The target is a nitroreductase domain-containing protein from Lactococcus, possibly a single domain of it. Its site combines an exposed β-strand, the helix near the N-terminus and neighboring loops and helices.

Target sequence: MGDLSLILKAGLAAPSGKNLQECNLVVLIEERSISKTIQTIEKAKNIERYTGFYRAPVLVLVCAPREAVYGTQDSACIIENILIAATSLKLGGTWNNQLTTISDNKDVINLLSNFGITSNYKVYGTILLGYPLFNESKEKQIDAKNRISYIT

The starting design is a 93-residue minibinder: QKLSRAEKFKGKVYIIDDDDEEEEISFKEVLELMKDSKILRLNIWNDSEGGNYRLTINAVNEDGEEKEYKFKFDSEEDYNDFIEAFLDAIFDQ

In silico complex, binder last:
Amino acid sequence: MGDLSLILKAGLAAPSGKNLQECNLVVLIEERSISKTIQTIEKAKNIERYTGFYRAPVLVLVCAPREAVYGTQDSACIIENILIAATSLKLGGTWNNQLTTISDNKDVINLLSNFGITSNYKVYGTILLGYPLFNESKEKQIDAKNRISYIT
Amino acid sequence: QKLSRAEKFKGKVYIIDDDDEEEEISFKEVLELMKDSKILRLNIWNDSEGGNYRLTINAVNEDGEEKEYKFKFDSEEDYNDFIEAFLDAIFDQ
Repeated sequence: MGDLSLILKAGLAAPSGKNLQECNLVVLIEERSISKTIQTIEKAKNIERYTGFYRAPVLVLVCAPREAVYGTQDSACIIENILIAATSLKLGGTWNNQLTTISDNKDVINLLSNFGITSNYKVYGTILLGYPLFNESKEKQIDAKNRISYIT
Repeated sequence: QKLSRAEKFKGKVYIIDDDDEEEEISFKEVLELMKDSKILRLNIWNDSEGGNYRLTINAVNEDGEEKEYKFKFDSEEDYNDFIEAFLDAIFDQ
């Protein structure tokens, strides 16, 4: 099935500022790469077991230069497009920020270097993709009512 | 079956060696390179400054050795079509 390909295309089609032409998606497909990521988080945070990936079979790391002027905004557009595309294909998707919050940690930088991401890049977000885990991702609460203002 | 998959990609793709030398390669040859390997991850770059569409695929062979395959494309269309065809090949049967 081409579902993952369509989801990735949706991410790459996201609008961006001129400075985010260097966006990089690292798609972790195999359990070994995901386990190394978990172990790195556990070491960096000094915890025994990180469960925040919910055993998702695929992770998508959204990377961009640390100094990108619109890195956060452009990455958010990429991630949201991926999440919408995943939902439209009946796949669950979850935005995880763990690697983002510890992106300056030396072990995380080294992990990303082993994934081909140089130290002048960082992870702006991680998407967890998979059917079994995504039945639980619908727990996100709806924001307050639409905040729409009309200027007439 | 395998011939059908080999025909899914109609564009041009180049494999890049350690000396940065490019060589055109068929999609069938790409699949043969990794047929006995487990795909670990893909690196997808969107490099608008150079117009370079690059893809890196990391795989582990039956001996447990990790190999890195670097590909380049002339166009965004070929890039997107290759990624779709490749992911279909490794996930759908």

The binder's third strand pairs with the target's backbone from Cys23 to Glu30, while its third helix lies against target Leu4, Ser5 and Lys9. All structures and outcomes here come from computation, not measurement. Every change is to the binder, and each variant is built on the running best, replacing it only by ranking higher.

The first variant, Glu84Thr/Phe91Gln, improves predicted binding and becomes the running best. Thr84 stays against target Ser5 but gives up glutamate's salt bridge to Lys9. Gln91 leaves target Leu4 and Ile29 for Met1, and binder Ile39 now meets Ile29. The salt bridge looks dispensable, though neither change can take sole credit.

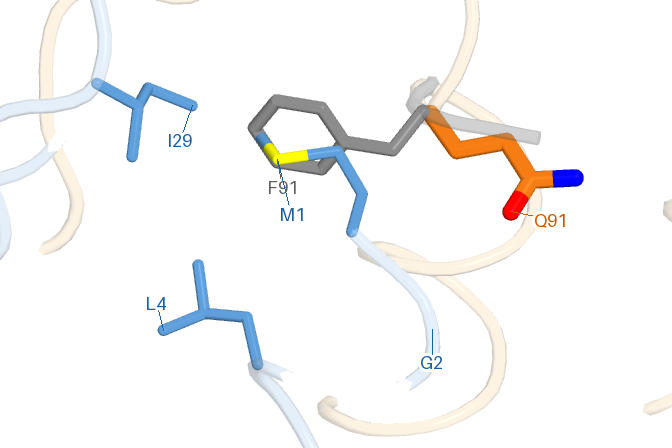
Phe91Gln near target Met1, Leu4 and Ile29, with the old side chain gray, the new one orange and target residues blue. Each close-up shows one of several predicted models, with close polar atoms joined by dashes; the discussion ignores those that don't recur across predictions.

With Leu40Tyr/Ile44Asn, computed binding goes down sharply, and no reliable pose emerges. Both original residues make backbone hydrogen bonds to the target, and they also touch its Glu30 and Leu12, respectively. Polar asparagine may be a poor partner for Leu12, or tyrosine too bulky.

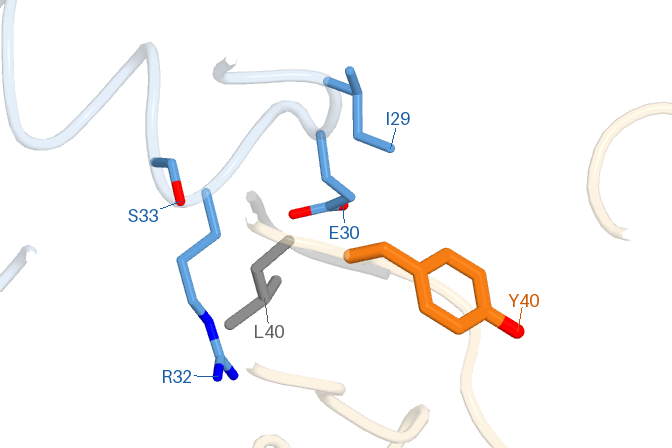
Leu40Tyr overlaid on the earlier pose, near target Ile29 and Glu30.

Asn80Trp/Ile83Lys/Leu87Glu ranks far lower, leaving the binder's placement uncertain. In the running best, these helix positions meet target Lys9, graze Ser5, and rest on Leu4 and Ser5, respectively. Replacing two hydrophobic side chains with charges plausibly spoils this face.

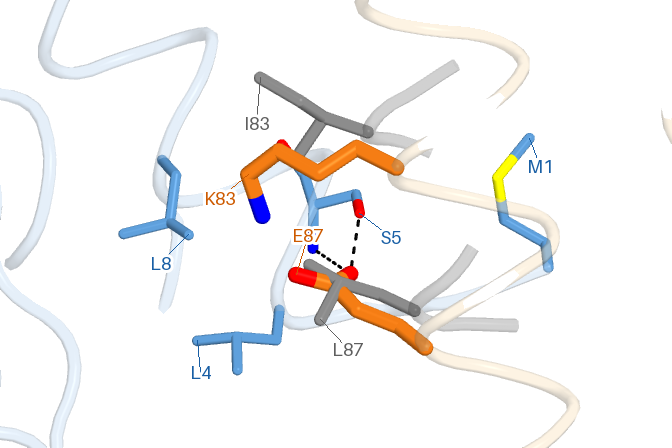
Leu87Glu and Ile83Lys near target Leu4, Ser5 and Leu8.

Lys38Arg/Leu42Tyr is predicted to diminish binding greatly, and the complex cannot be modelled with confidence. Arginine keeps the charge of the lysine beside target Glu30. Suspicion therefore leans toward tyrosine, which adds bulk where Leu42 pairs with target Val27.

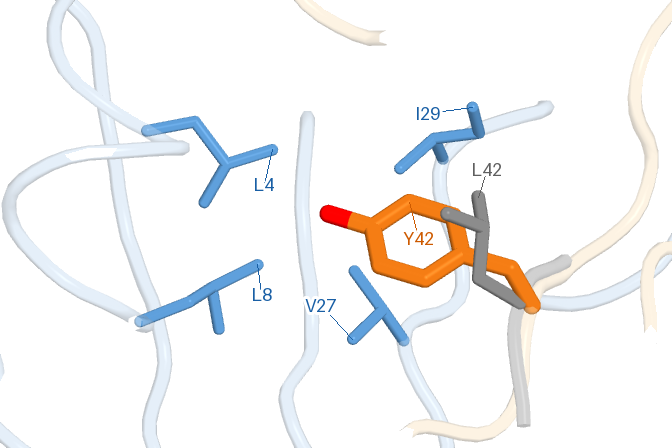
Leu42Tyr overlaid on the earlier pose, near target Leu4, Leu8, Val27 and Ile29.

Leu87Glu alone also ranks far lower, without a dependable pose. This change is thus enough to account for the earlier triple variant's result. Covering target Leu4 with a carboxylate probably costs both hydrophobic contact and the charge's hydration.

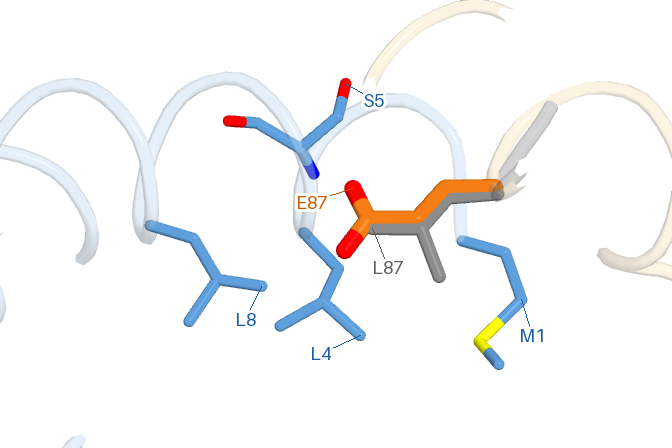
Leu87Glu overlaid on the earlier pose, near target Leu4, Ser5 and Leu8.

For Glu49Ala/Leu87Phe/Gln91Phe, predicted binding is greatly reduced and the docking is unresolved. Glu49 has no lasting target contact, and Phe91 restores the starting residue in place of the glutamine touching target Met1. A rigid ring at 87 may fit against target Leu4 less well than leucine.

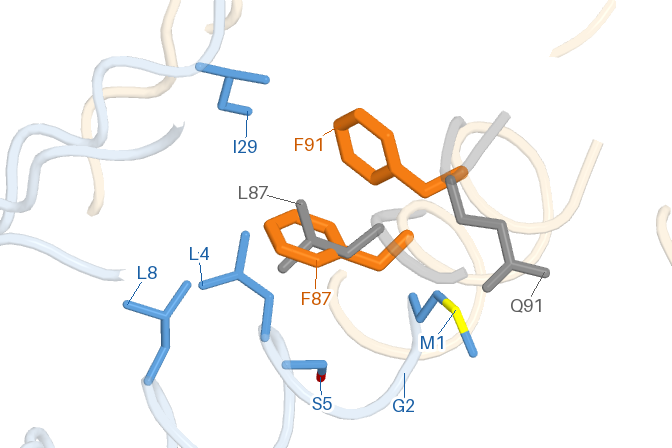
Leu87Phe and Gln91Phe near target Met1, Leu4, Leu8 and Ile29.

Computed binding goes down with Asn52Ile/Gln91Arg. Neither residue at 52 steadily touches the target, and arginine lies against target Met1 as glutamine does. The contacts do not explain the loss.

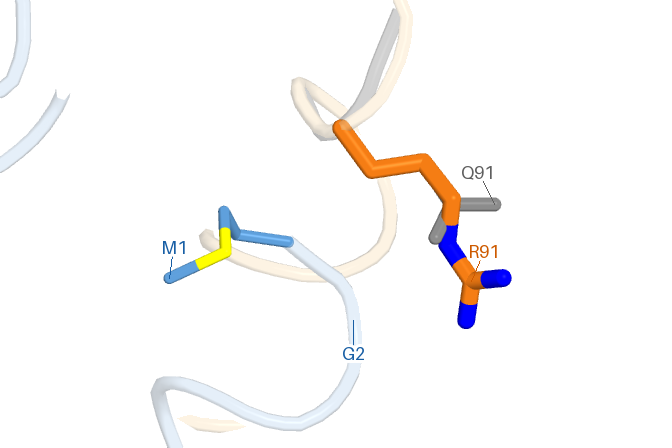
Gln91Arg beside target Met1 and Gly2.

Asn80Leu is predicted to boost binding and is carried forward. Like asparagine, leucine rests on target Lys9, but it probably suits the hydrocarbon stretch of that side chain better and favors a helix. Elsewhere, binder Arg41 gains a hydrogen bond to target Ser33, and binder Trp45 reaches target Ile117.

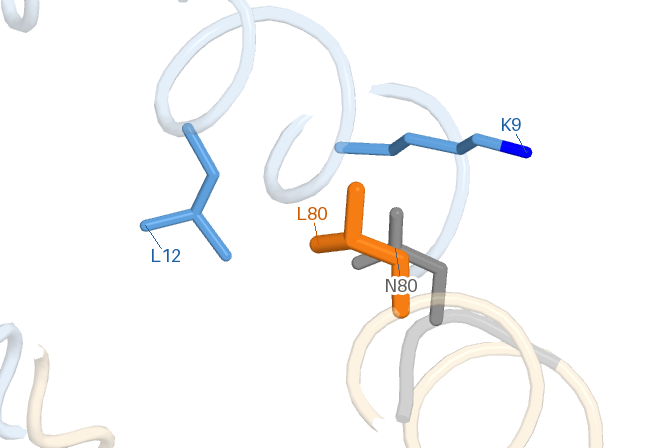
Asn80Leu beside target Lys9 and Leu12.

Glu76Gln/Leu87Met ranks lower. Position 76 has no steady target contact either way, and methionine keeps leucine's contacts with target Leu4 and Ser5. Binder Arg41 loses its bond to target Ser33, perhaps reflecting a small shift around the more flexible methionine.

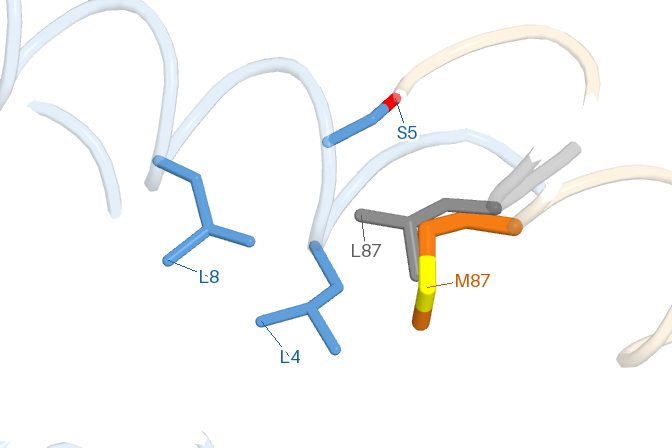
Leu87Met near target Leu4, Ser5 and Leu8.

Arg41Ser/Leu87Phe is computed to be strongly unfavorable. Serine still touches target Leu28 but loses arginine's contacts with Phe115 and Ser33, and binder Trp45 leaves target Ile117. Phe87 extends to target Leu8, and binder Glu66 forms a salt bridge with target Arg32, yet these gains evidently do not compensate.

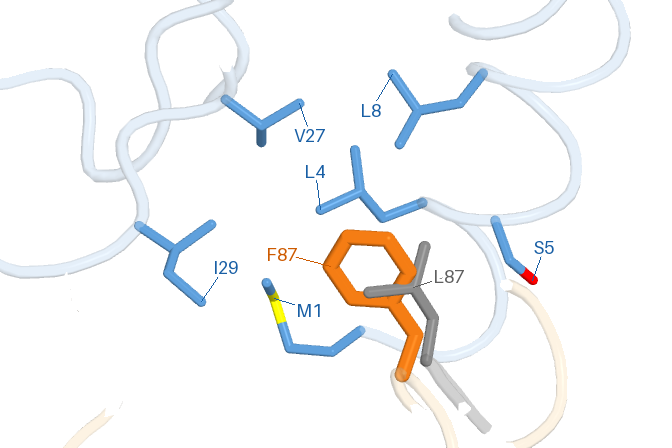
Leu87Phe near target Leu4, Ser5 and Leu8.

Predicted binding falls steeply with Leu40Phe/Trp45Phe, which yields no trustworthy pose. Leu40 lies against target Glu30, while Trp45 spans target Asn24, Ile117 and Tyr121. This is another variant with a ring at 40, though the smaller side chain at 45 could also matter.

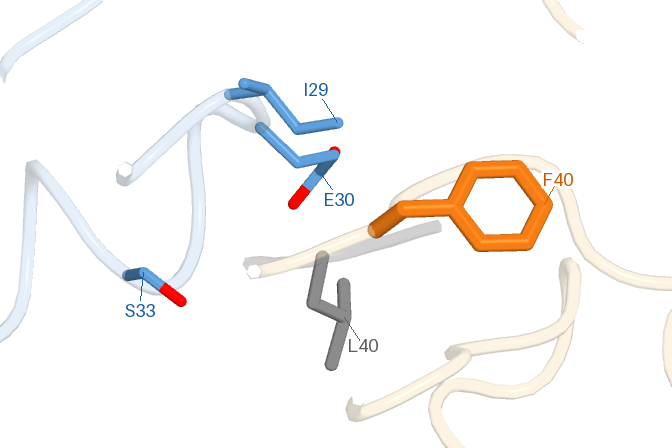
Leu40Phe overlaid on the earlier pose, near target Ile29, Glu30 and Ser33.

Arg41Tyr/Trp45Gln/Asn46Tyr leaves predicted binding essentially unchanged and is not kept. Tyr41 covers target Leu28 and Phe115, trading the hydrogen bond to Ser33 for one to the Asn114 backbone. Gln45 retains only target Asn24, while Tyr46 settles against target Leu12 and pairs with Cys23. Gains and losses may cancel.

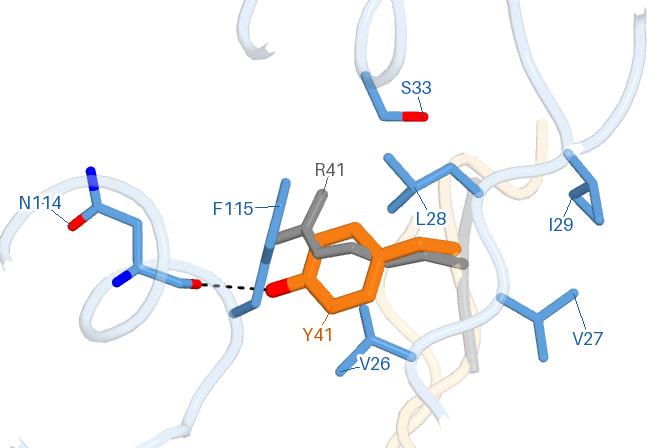
Arg41Tyr near target Leu28, Ser33, Asn114 and Phe115.

Leu42Ile/Glu76Asp ranks far lower, conservative as both changes seem. Ile42 keeps the backbone pairing with target Val27 and the contact with Ile29, and position 76 still lacks a steady partner. Binder Ile39 slips off target Ile29, so β-branching at 42 may disturb the local fit, although aspartate could also weaken the helix.

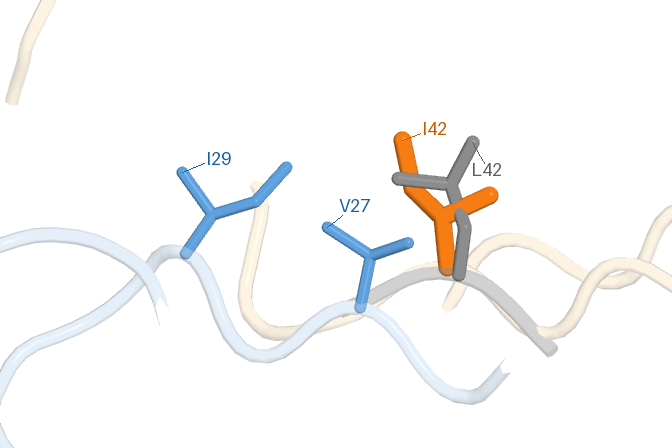
Leu42Ile beside target Val27 and Ile29.

With Leu42Glu/Leu80Phe, computed binding drops heavily and no clear pose is found. Glutamate brings charge to a position facing target Ile29, and phenylalanine enlarges the residue on target Lys9. Burying the charge is the likelier problem, but the two are not separated.

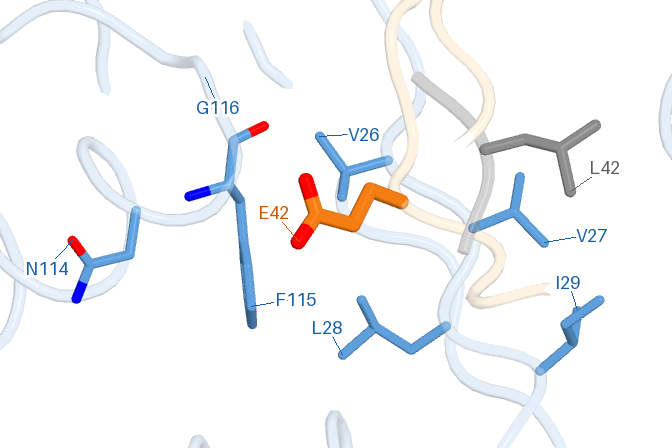
Leu42Glu overlaid on the earlier pose, near target Val27, Leu28 and Ile29.

Arg41Tyr/Thr84Asp improves predicted binding, and both changes enter the running best. Tyrosine again lies on target Leu28 and Phe115 and bonds to the Asn114 backbone, while the binder's Leu40 backbone takes over the bond to target Ser33. Asp84 adds a hydrogen bond to target Ser5, which threonine only touches. These gains seem to outweigh binder Trp45 losing target Ile117 and Tyr121.

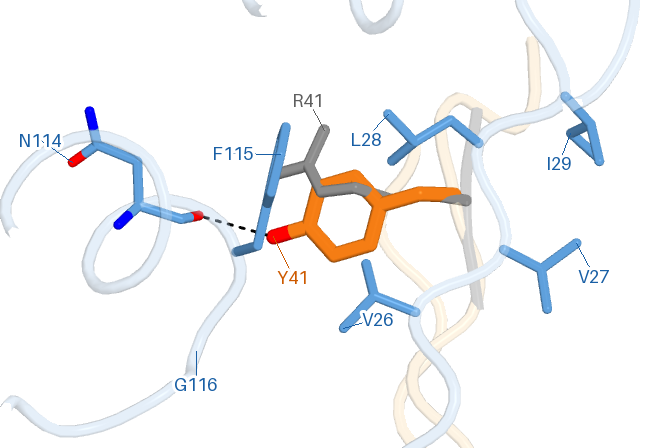
Arg41Tyr near target Leu28, Asn114 and Phe115.

Ile39Tyr/Asn46Met is predicted to diminish binding severely, leaving the pose in doubt. Ile39 sits on target Ile29, and Asn46 touches target Leu12 and pairs with Cys23. Because position 46 has already held tyrosine in a variant that kept its rank, crowding at 39 seems more likely.

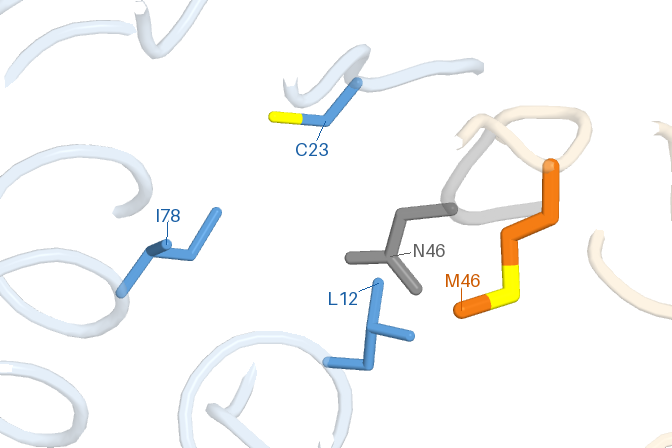
Asn46Met overlaid on the earlier pose, near target Leu12 and Cys23.

Leu42Lys ranks far lower, with no convincing placement of the binder. As a single change, it shows that position 42 itself matters. Lysine could in principle keep the backbone bonds to target Val27, so the probable cost is a charge where leucine meets target Ile29.

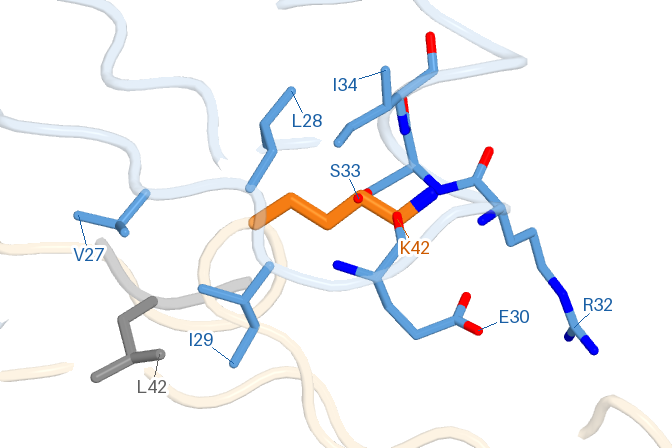
Leu42Lys overlaid on the earlier pose, near target Val27 and Ile29.

Computed binding goes up with Glu23Lys/Asn43Val/Trp45Gln, which becomes the running best. Val43 exchanges hydrogen bonds to target Asn24 and the Phe115 backbone for contact with Val26, and valine's preference for strands may help. Gln45 keeps target Asn24 but leaves Glu22. Binder position 23 has no steady target contact, and the credit cannot be divided among the three.

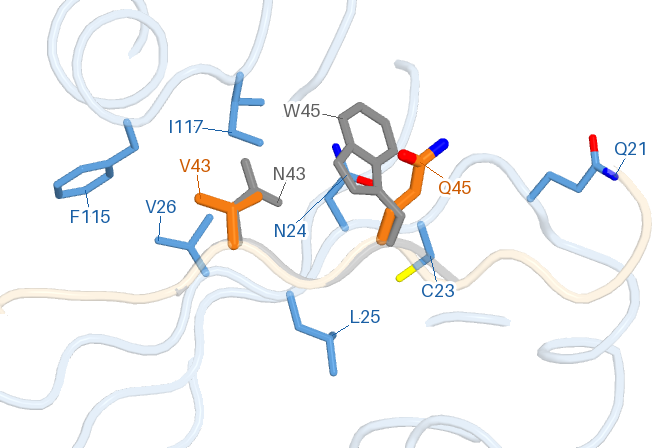
Asn43Val and Trp45Gln near target Asn24, Val26 and Phe115.

This variant is the best overall, ranking far above the start with a confidently predicted interface. It carries Glu23Lys/Arg41Tyr/Asn43Val/Trp45Gln/Asn80Leu/Glu84Asp/Phe91Gln.

Final sequence: QKLSRAEKFKGKVYIIDDDDEEKEISFKEVLELMKDSKILYLVIQNDSEGGNYRLTINAVNEDGEEKEYKFKFDSEEDYLDFIDAFLDAIQDQ

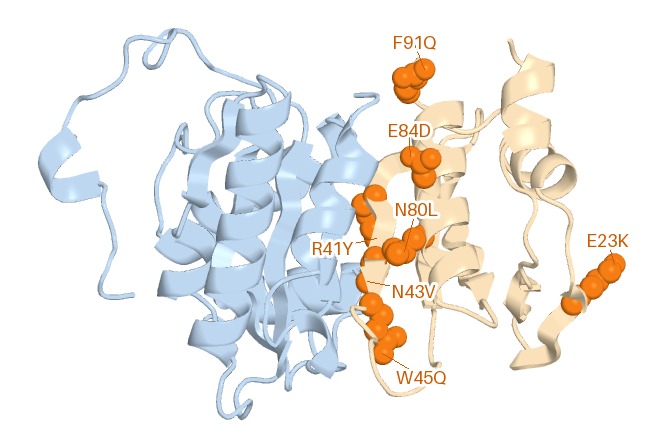
The final complex, with the target pale blue, the binder pale orange and side chains that differ from the start as orange spheres.

For this target, the predictions favor a paired strand backed by a closely fitting helix. Binder positions 40, 42, 44 and 46 supply the backbone hydrogen bonds. Aliphatic side chains suit the hydrophobic patches: Ile39 and Leu42 on target Ile29, Val43 on Val26, and Ile44 on Leu12. Position 41 appears to need enough reach for target Leu28 and Phe115, as tyrosine has, whereas glutamine suffices at 45. At the edges, binder Lys38 and Glu66 form salt bridges with target Glu30 and Lys36.

On the binder's helix, the predictions favor leucine at 80 against target Lys9, a short hydrogen-bonding side chain such as aspartate at 84 beside Ser5, and leucine at 87 over Leu4. The clearest things to avoid are lysine at 42 and glutamate at 87, and probably any charge at either. Aromatic rings at 39, 40, 42, 80 and 87, and even isoleucine at 42 or methionine at 87, also appear only in lower-ranking variants, though always alongside other changes.